Q: The target is the transcription elongation factor GreA from Bacillota.

Target sequence: MARVMLSPTTFENLVKHLIEVEEGKGKLIEQYFPKPSKERNEFEKLIEGYIKQIEQLIKNVNKSQSAGDKVPFVTIGSEVEVEDLSEQDPKIFKYRIVSPFHDSVKEGTVSYLSPVGKALLLKKVGDEVEVKAPGGVFRYRIRSIRLPDEA

Starting minibinder sequence: SIPQRLLVQLIKYGAYSDMDELFDLYMQFPEASDAGDDDGLRDVIRQQSELLAEIMARRAAAQ

The two are predicted to dock like this:
Amino acid sequence: MARVMLSPTTFENLVKHLIEVEEGKGKLIEQYFPKPSKERNEFEKLIEGYIKQIEQLIKNVNKSQSAGDKVPFVTIGSEVEVEDLSEQDPKIFKYRIVSPFHDSVKEGTVSYLSPVGKALLLKKVGDEVEVKAPGGVFRYRIRSIRLPDEA
Amino acid sequence: SIPQRLLVQLIKYGAYSDMDELFDLYMQFPEASDAGDDDGLRDVIRQQSELLAEIMARRAAAQ
Repeated sequence: MARVMLSPTTFENLVKHLIEVEEGKGKLIEQYFPKPSKERNEFEKLIEGYIKQIEQLIKNVNKSQSAGDKVPFVTIGSEVEVEDLSEQDPKIFKYRIVSPFHDSVKEGTVSYLSPVGKALLLKKVGDEVEVKAPGGVFRYRIRSIRLPDEA
Repeated sequence: SIPQRLLVQLIKYGAYSDMDELFDLYMQFPEASDAGDDDGLRDVIRQQSELLAEIMARRAAAQ
């Protein structure tokens, strides 16, 4: 994996995030997938794959204040801008990716277990994704990814 | 897992000196696990537990 530029603050937030996700995954499994099932296996693959990607990212970081809060792929906690490719008149949507424990009612907040959140997680700027949701099939292109600091 | 709980305690008590060191401690467990090194896993748990106990003792003595 090529070296990635992250700010010192973003690096710190990702290290703490990694440890918290790894420690907390058992509670998520108990709450959302308490019984053995295909869906539980799929979640375990998803979260273990996510953890491995964050581990690899942190291994390959060069720290630079100039990087700001940019990250190379969508993480839990990311703010993601997407272009809606399903319309002739392009529109930009902003999503905040959160854990299922998050009690946010803020507009644009989606769980990484939702169809939109699953489709965006780990994707990179320029990636095109297709989201199958109750309202139809949507196509997005990722335009920016930020990991804002917690206020 | 048990090592991740210990690392959460280290964060909670503010006992780490920098994030590079904390990440290196974190990586000891998955690296031993991927290698199938059961003795190494036990060593990692023991070493992290001793580190946490030492840090907590120093904090108690400083107050």

A: All structures and binding changes here are computed predictions, not measurements.

Q: How does Asp20Ile, in the binder's second helix, fare?

A: It scores below the starting design, which remains the template, meaning the best design so far. Asp20 rests against the target's Phe11 and forms a salt bridge with its Lys63. The mutant has no reliable pose, but isoleucine cannot pair with lysine, which may explain the drop.

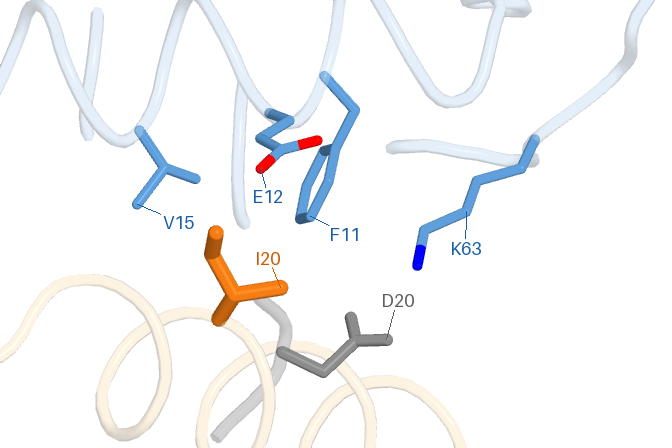
Asp20Ile near target Phe11 and Lys63, with the old side chain gray, the new one orange and target residues blue. Each close-up shows one of several predicted models, with close polar atoms joined by dashes; only those that persist from model to model count as bonds in the text.

Q: What about Tyr26Ile, further along that helix?

A: This mutant also scores below the template. Tyr26 lies against the target's Leu18, Ile19, Glu22 and Glu55, and hydrogen-bonds to Glu55. Where isoleucine would sit is uncertain, but it is shorter and has no hydroxyl, so it probably cannot serve both the nonpolar and acidic parts of this patch.

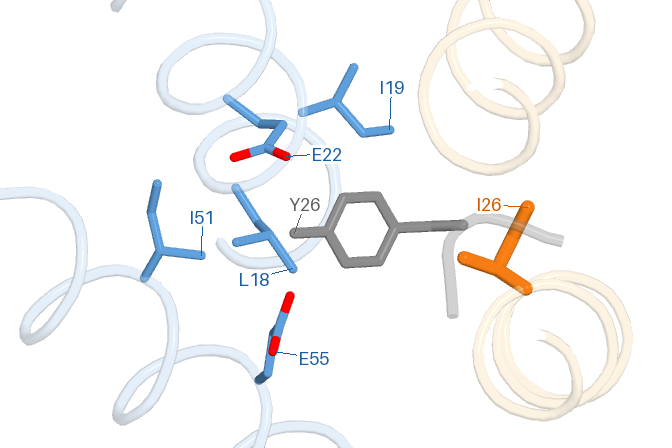
Tyr26Ile among target Leu18, Ile19, Glu22 and Glu55.

Q: And Leu22Tyr?

A: It ends up below the template. Leu22, on the binder's second helix, meets the target's hydrophobic Val15 and Ile19. Tyrosine's large ring may be hard to accommodate there, though the mutant cannot be placed well enough to show a clash.

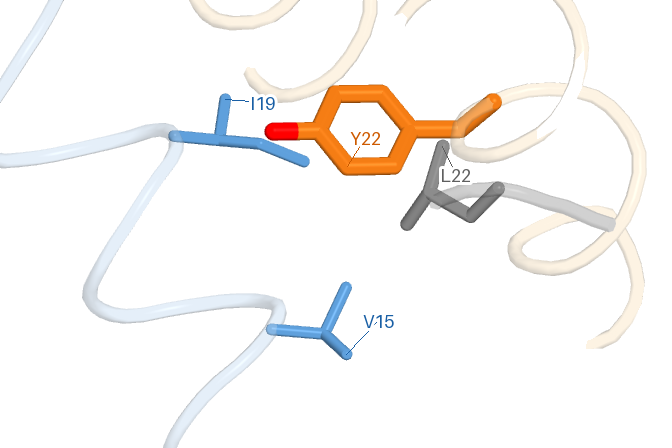
Leu22Tyr laid onto the template's pose, beside target Val15 and Ile19.

Q: Back at position 20, what does Asp20Met do?

A: It scores below the template, with no dependable binding geometry. Flexible methionine and branched isoleucine could both offer the target's Phe11 a nonpolar surface, yet both lose out. That suggests the charge pairing with its Lys63 matters.

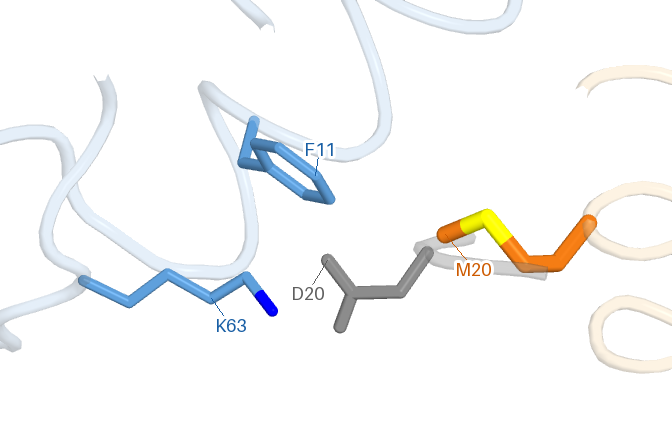
Asp20Met overlaid on the template's pose, with target Phe11 and Lys63.

Q: How does Glu31Gln, also in the second helix, compare?

A: The template scores above it. Glu31 only grazes the target's Lys59, and the mutant's placement is unclear, so contacts do not explain the result. Removing a negative charge might weaken a longer-range attraction to the target's lysines.

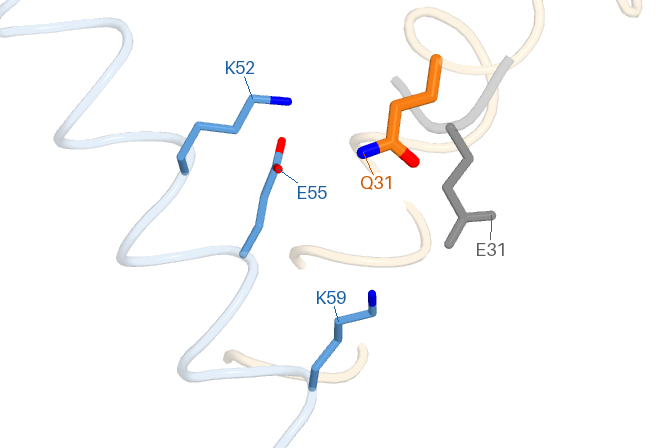
Glu31Gln in the template's pose, with target Lys52, Glu55 and Lys59.

Q: What happens with Tyr16Gln?

A: It falls below the template. Tyr16, in the binder's second helix, hydrogen-bonds to the target's Lys16. Glutamine can form hydrogen bonds too, but may lack the ring's reach and rigidity. There is no trustworthy mutant pose to check that against.

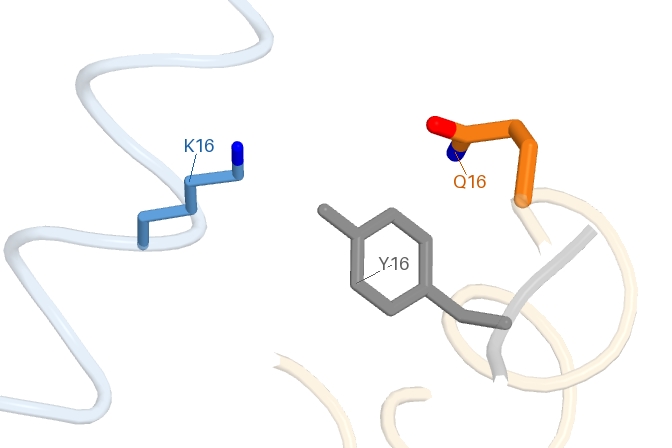
Tyr16Gln superimposed on the template's pose, next to target Lys16.

Q: Phe23Tyr adds a hydroxyl. Where does it score?

A: Below the template. From the second helix, Phe23 nestles among the target's helical residues Val15, Leu18, Glu55, Ile58 and Lys59. The mutant's contacts are uncertain, but a hydroxyl fixed at the tip of a rigid ring may find neither room nor a partner.

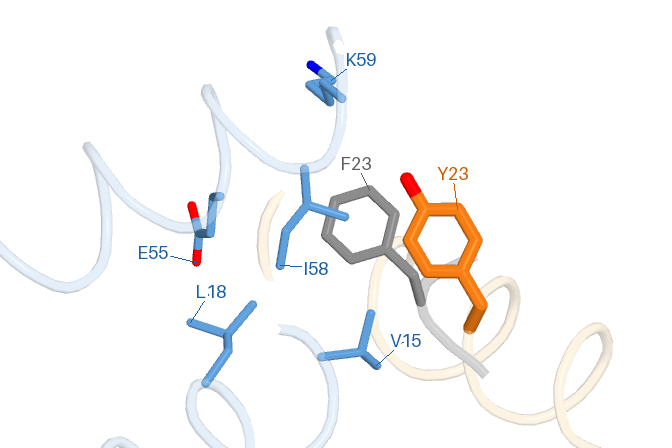
Phe23Tyr in the template's pose, amid target Val15, Leu18, Glu55, Ile58 and Lys59.

Q: What does Tyr26Arg give?

A: A score below the template's, and no convincing pose. Arginine could in principle pair with the target's Glu22 or Glu55, but tyrosine also covers its Leu18 and Ile19. Together with the isoleucine result, this suggests the site prefers a ring that can both pack and hydrogen-bond.

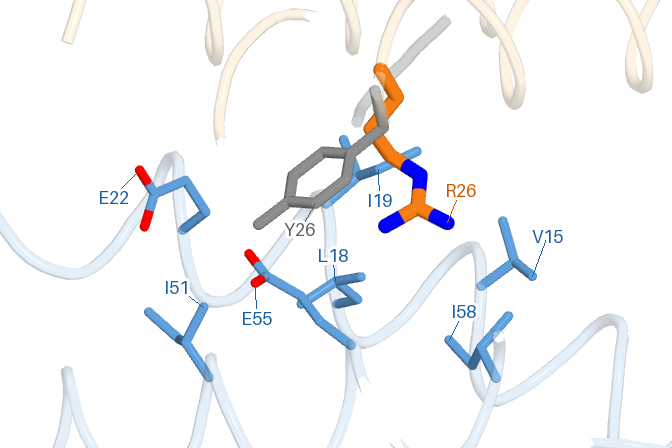
Tyr26Arg laid onto the template's pose, near target Leu18, Ile19, Glu22 and Glu55.

Q: In the binder's first helix, how about Gln4His?

A: That mutant scores below the template. Gln4 leans on the target's Glu22, whereas histidine's contacts cannot be assigned with confidence. Its stiffer, bulkier ring may fit this acidic spot less easily.

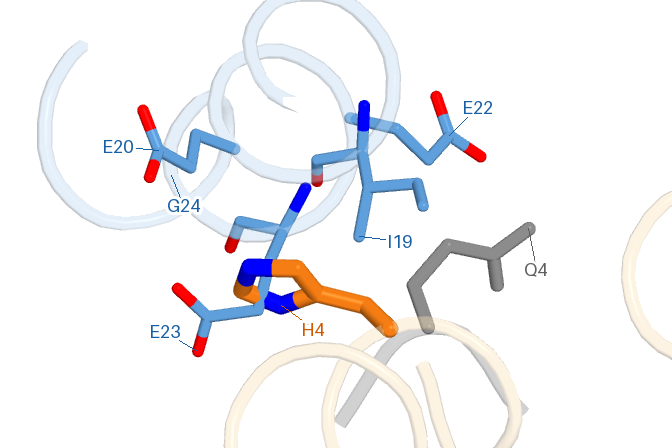
Gln4His overlaid on the template's pose, near target Ile19, Glu22 and Glu23.

Q: And Phe23Gln?

A: It comes in below the template, without a well-defined pose. Glutamine is smaller than phenylalanine and probably replaces too little of the ring's packing against the target's Val15, Leu18 and Ile58.

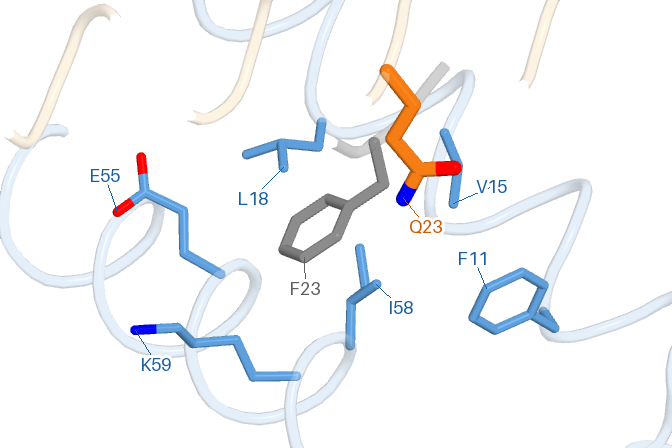
Phe23Gln in the template's pose, with target Val15, Leu18 and Ile58.

Q: What is the result of Leu22Val?

A: It scores above the starting design and becomes the template. Valine keeps leucine's contact with the target's Val15 but loses the one with Ile19, and the binder's Tyr26 loses its contact with Ile19 too. Lost contacts do not explain a gain, though a more compact side chain may let the helix settle more comfortably.

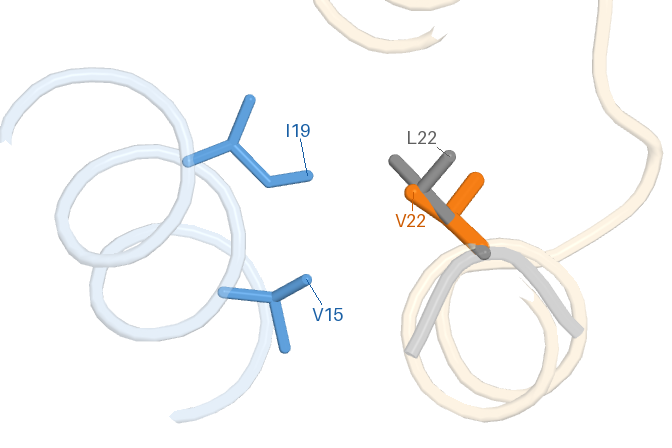
Leu22Val beside target Val15 and Ile19.

Q: With Val22 in place, how does Val8Arg do?

A: It scores about level with the template, so Val8 stays. In the binder's first helix, valine touches the target's Glu23. Arginine keeps that contact, adds a salt bridge to it and reaches the target's Ile19, while the binder's Pro30 loses touch with target Glu55. The cost of desolvating and ordering a long, charged side chain may cancel the benefit.

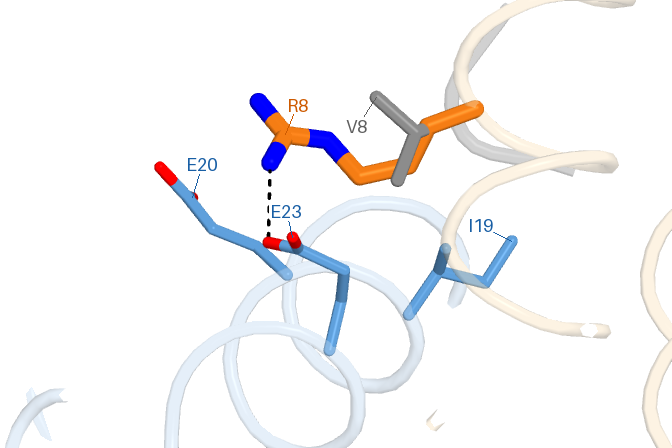
Val8Arg with target Ile19, Glu20 and Glu23.

Q: What about Ile11Trp, on the same helix?

A: This one scores below the template. Ile11 sits against the target's Lys16 and Ile19, and tryptophan retains only Lys16. The binder's Val8 picks up a contact with Ile19, while its Pro30 parts from target Glu55. The large ring seems to match this hydrophobic surface less well than isoleucine.

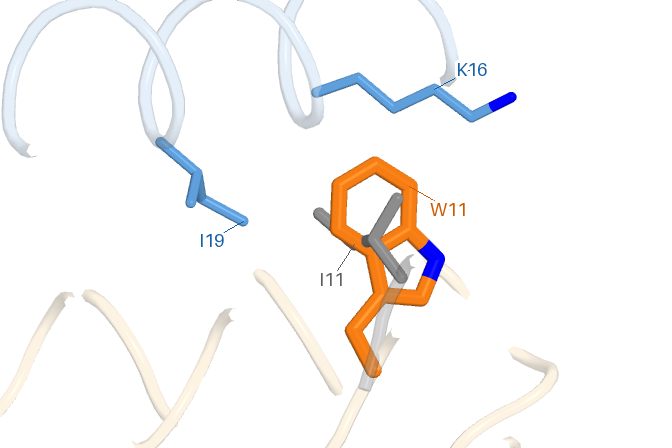
Ile11Trp next to target Lys16 and Ile19.

Q: How does Val22Ile turn out?

A: It scores far above the template and takes its place. Valine rests on the target's Val15, yet isoleucine only brushes Val15 and Ile19, so its own contacts do not explain the gain. Elsewhere, binder Ile11 gains target Glu20, and binder Tyr16 gains target Pro8 and Phe11. The contact from binder Pro30 to target Glu55 disappears, as does the salt bridge from binder Asp34 to target Lys52. Position 22 may therefore act by adjusting how the binder's helices sit.

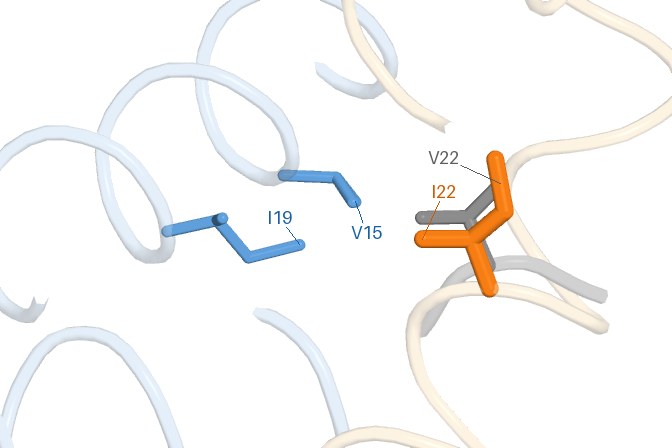
Val22Ile beside target Val15 and Ile19.

Q: On the Ile22 template, what does Pro30Arg do?

A: It scores above the template and is carried forward. Pro30, in the second helix, has no stable target contact at this stage. Arginine lies against the target's Glu22 and forms salt bridges with its Glu22, Glu48 and Glu55, apparently outweighing the like charge of nearby target Lys25. Binder Gln4 also gains contacts with target Glu22 and Glu23, including a hydrogen bond to Glu22, while binder Tyr16 loses target Phe11. Removing proline may steady the helix as well.

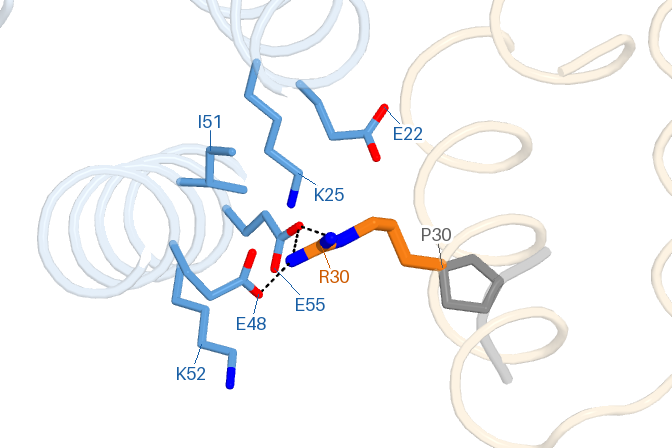
Pro30Arg among target Glu22, Lys25, Glu48 and Glu55.

Q: With Arg30 included, how does Gln4Ser compare?

A: The two score about the same, and the template keeps Gln4. Serine preserves the hydrogen bond to the target's Glu22 and the contact with its Glu23. It gives up packing against Glu22, and the binder's Arg30 loses both its packing and its salt bridge there. A small hydrogen-bonding residue seems sufficient at position 4.

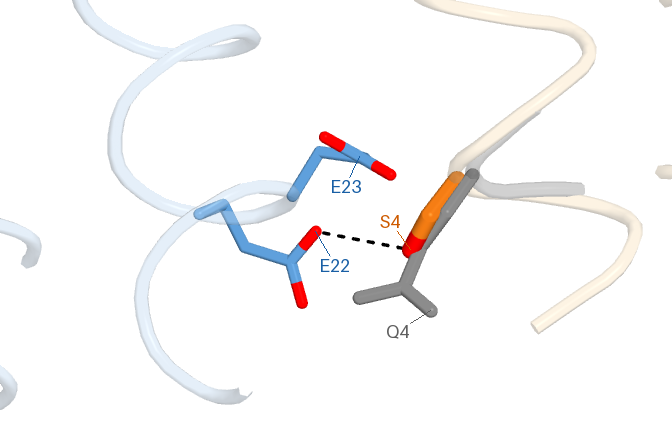
Gln4Ser next to target Glu22 and Glu23.

Q: And Phe23Arg?

A: It scores roughly even with the template, so Phe23 stays. Arginine keeps the target's Val15 and Ile58, loses Leu18, Glu55 and Lys59, and adds Phe11 and a hydrogen bond to the Ile58 backbone. Binder Met27 also gains a contact with target Ile58. These additions may offset the lost packing and the like charge of nearby target Lys63. The template differs from the one used for tyrosine and glutamine, so the three are not directly comparable.

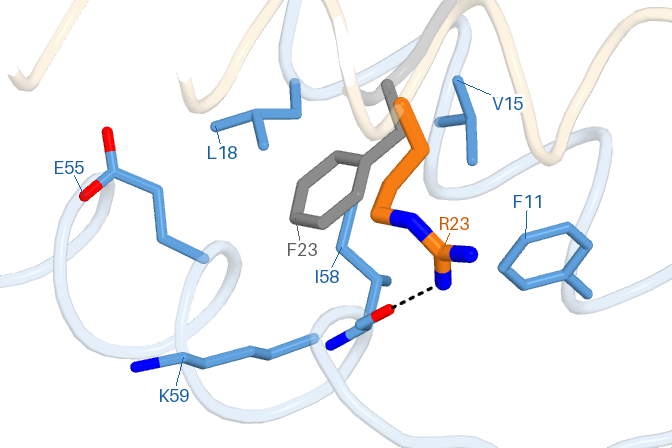
Phe23Arg amid target Phe11, Val15, Leu18 and Ile58.

Q: Which design is best overall?

A: The one carrying Leu22Ile, reached through valine, and Pro30Arg. It scores far above the start, and its interface is predicted with confidence.

Final sequence: SIPQRLLVQLIKYGAYSDMDEIFDLYMQFREASDAGDDDGLRDVIRQQSELLAEIMARRAAAQ

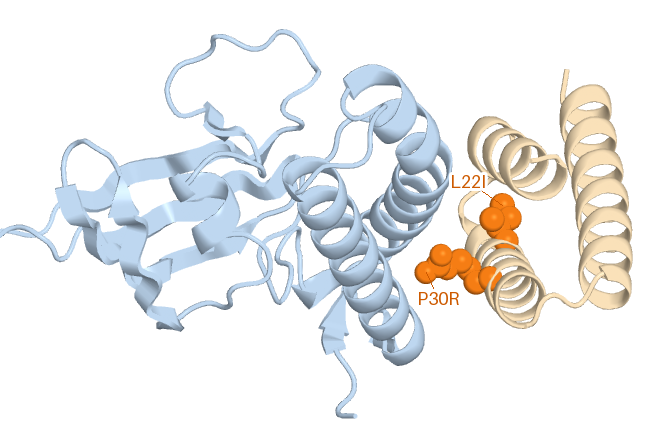
The final complex, with the target pale blue, the binder pale orange and the side chains that differ from the start as orange spheres.

Q: What does this target want from a binder?

A: The predictions favor covering the target's Phe11, Val15, Leu18, Ile19 and Ile58 with the binder's nonpolar Leu7, Ile11 and Met19 and aromatic Phe23 and Tyr26, with Tyr26 also hydrogen-bonding to target Glu55. Around that patch, they favor complementary charges: Asp20 facing target Lys63, and Arg30 facing the target's glutamate cluster. Binder position 22 does best with a beta-branched side chain, especially isoleucine. Position 4 suits glutamine or serine, and Tyr16 and Glu31 are worth keeping.

The predictions argue against large rings at positions 11 and 22, histidine at 4, nonpolar replacements for Asp20, isoleucine or arginine at 26, and tyrosine or glutamine at 23. Arginine at 8 or 23 is tolerated, but its new polar contacts bring no clear gain in predicted binding.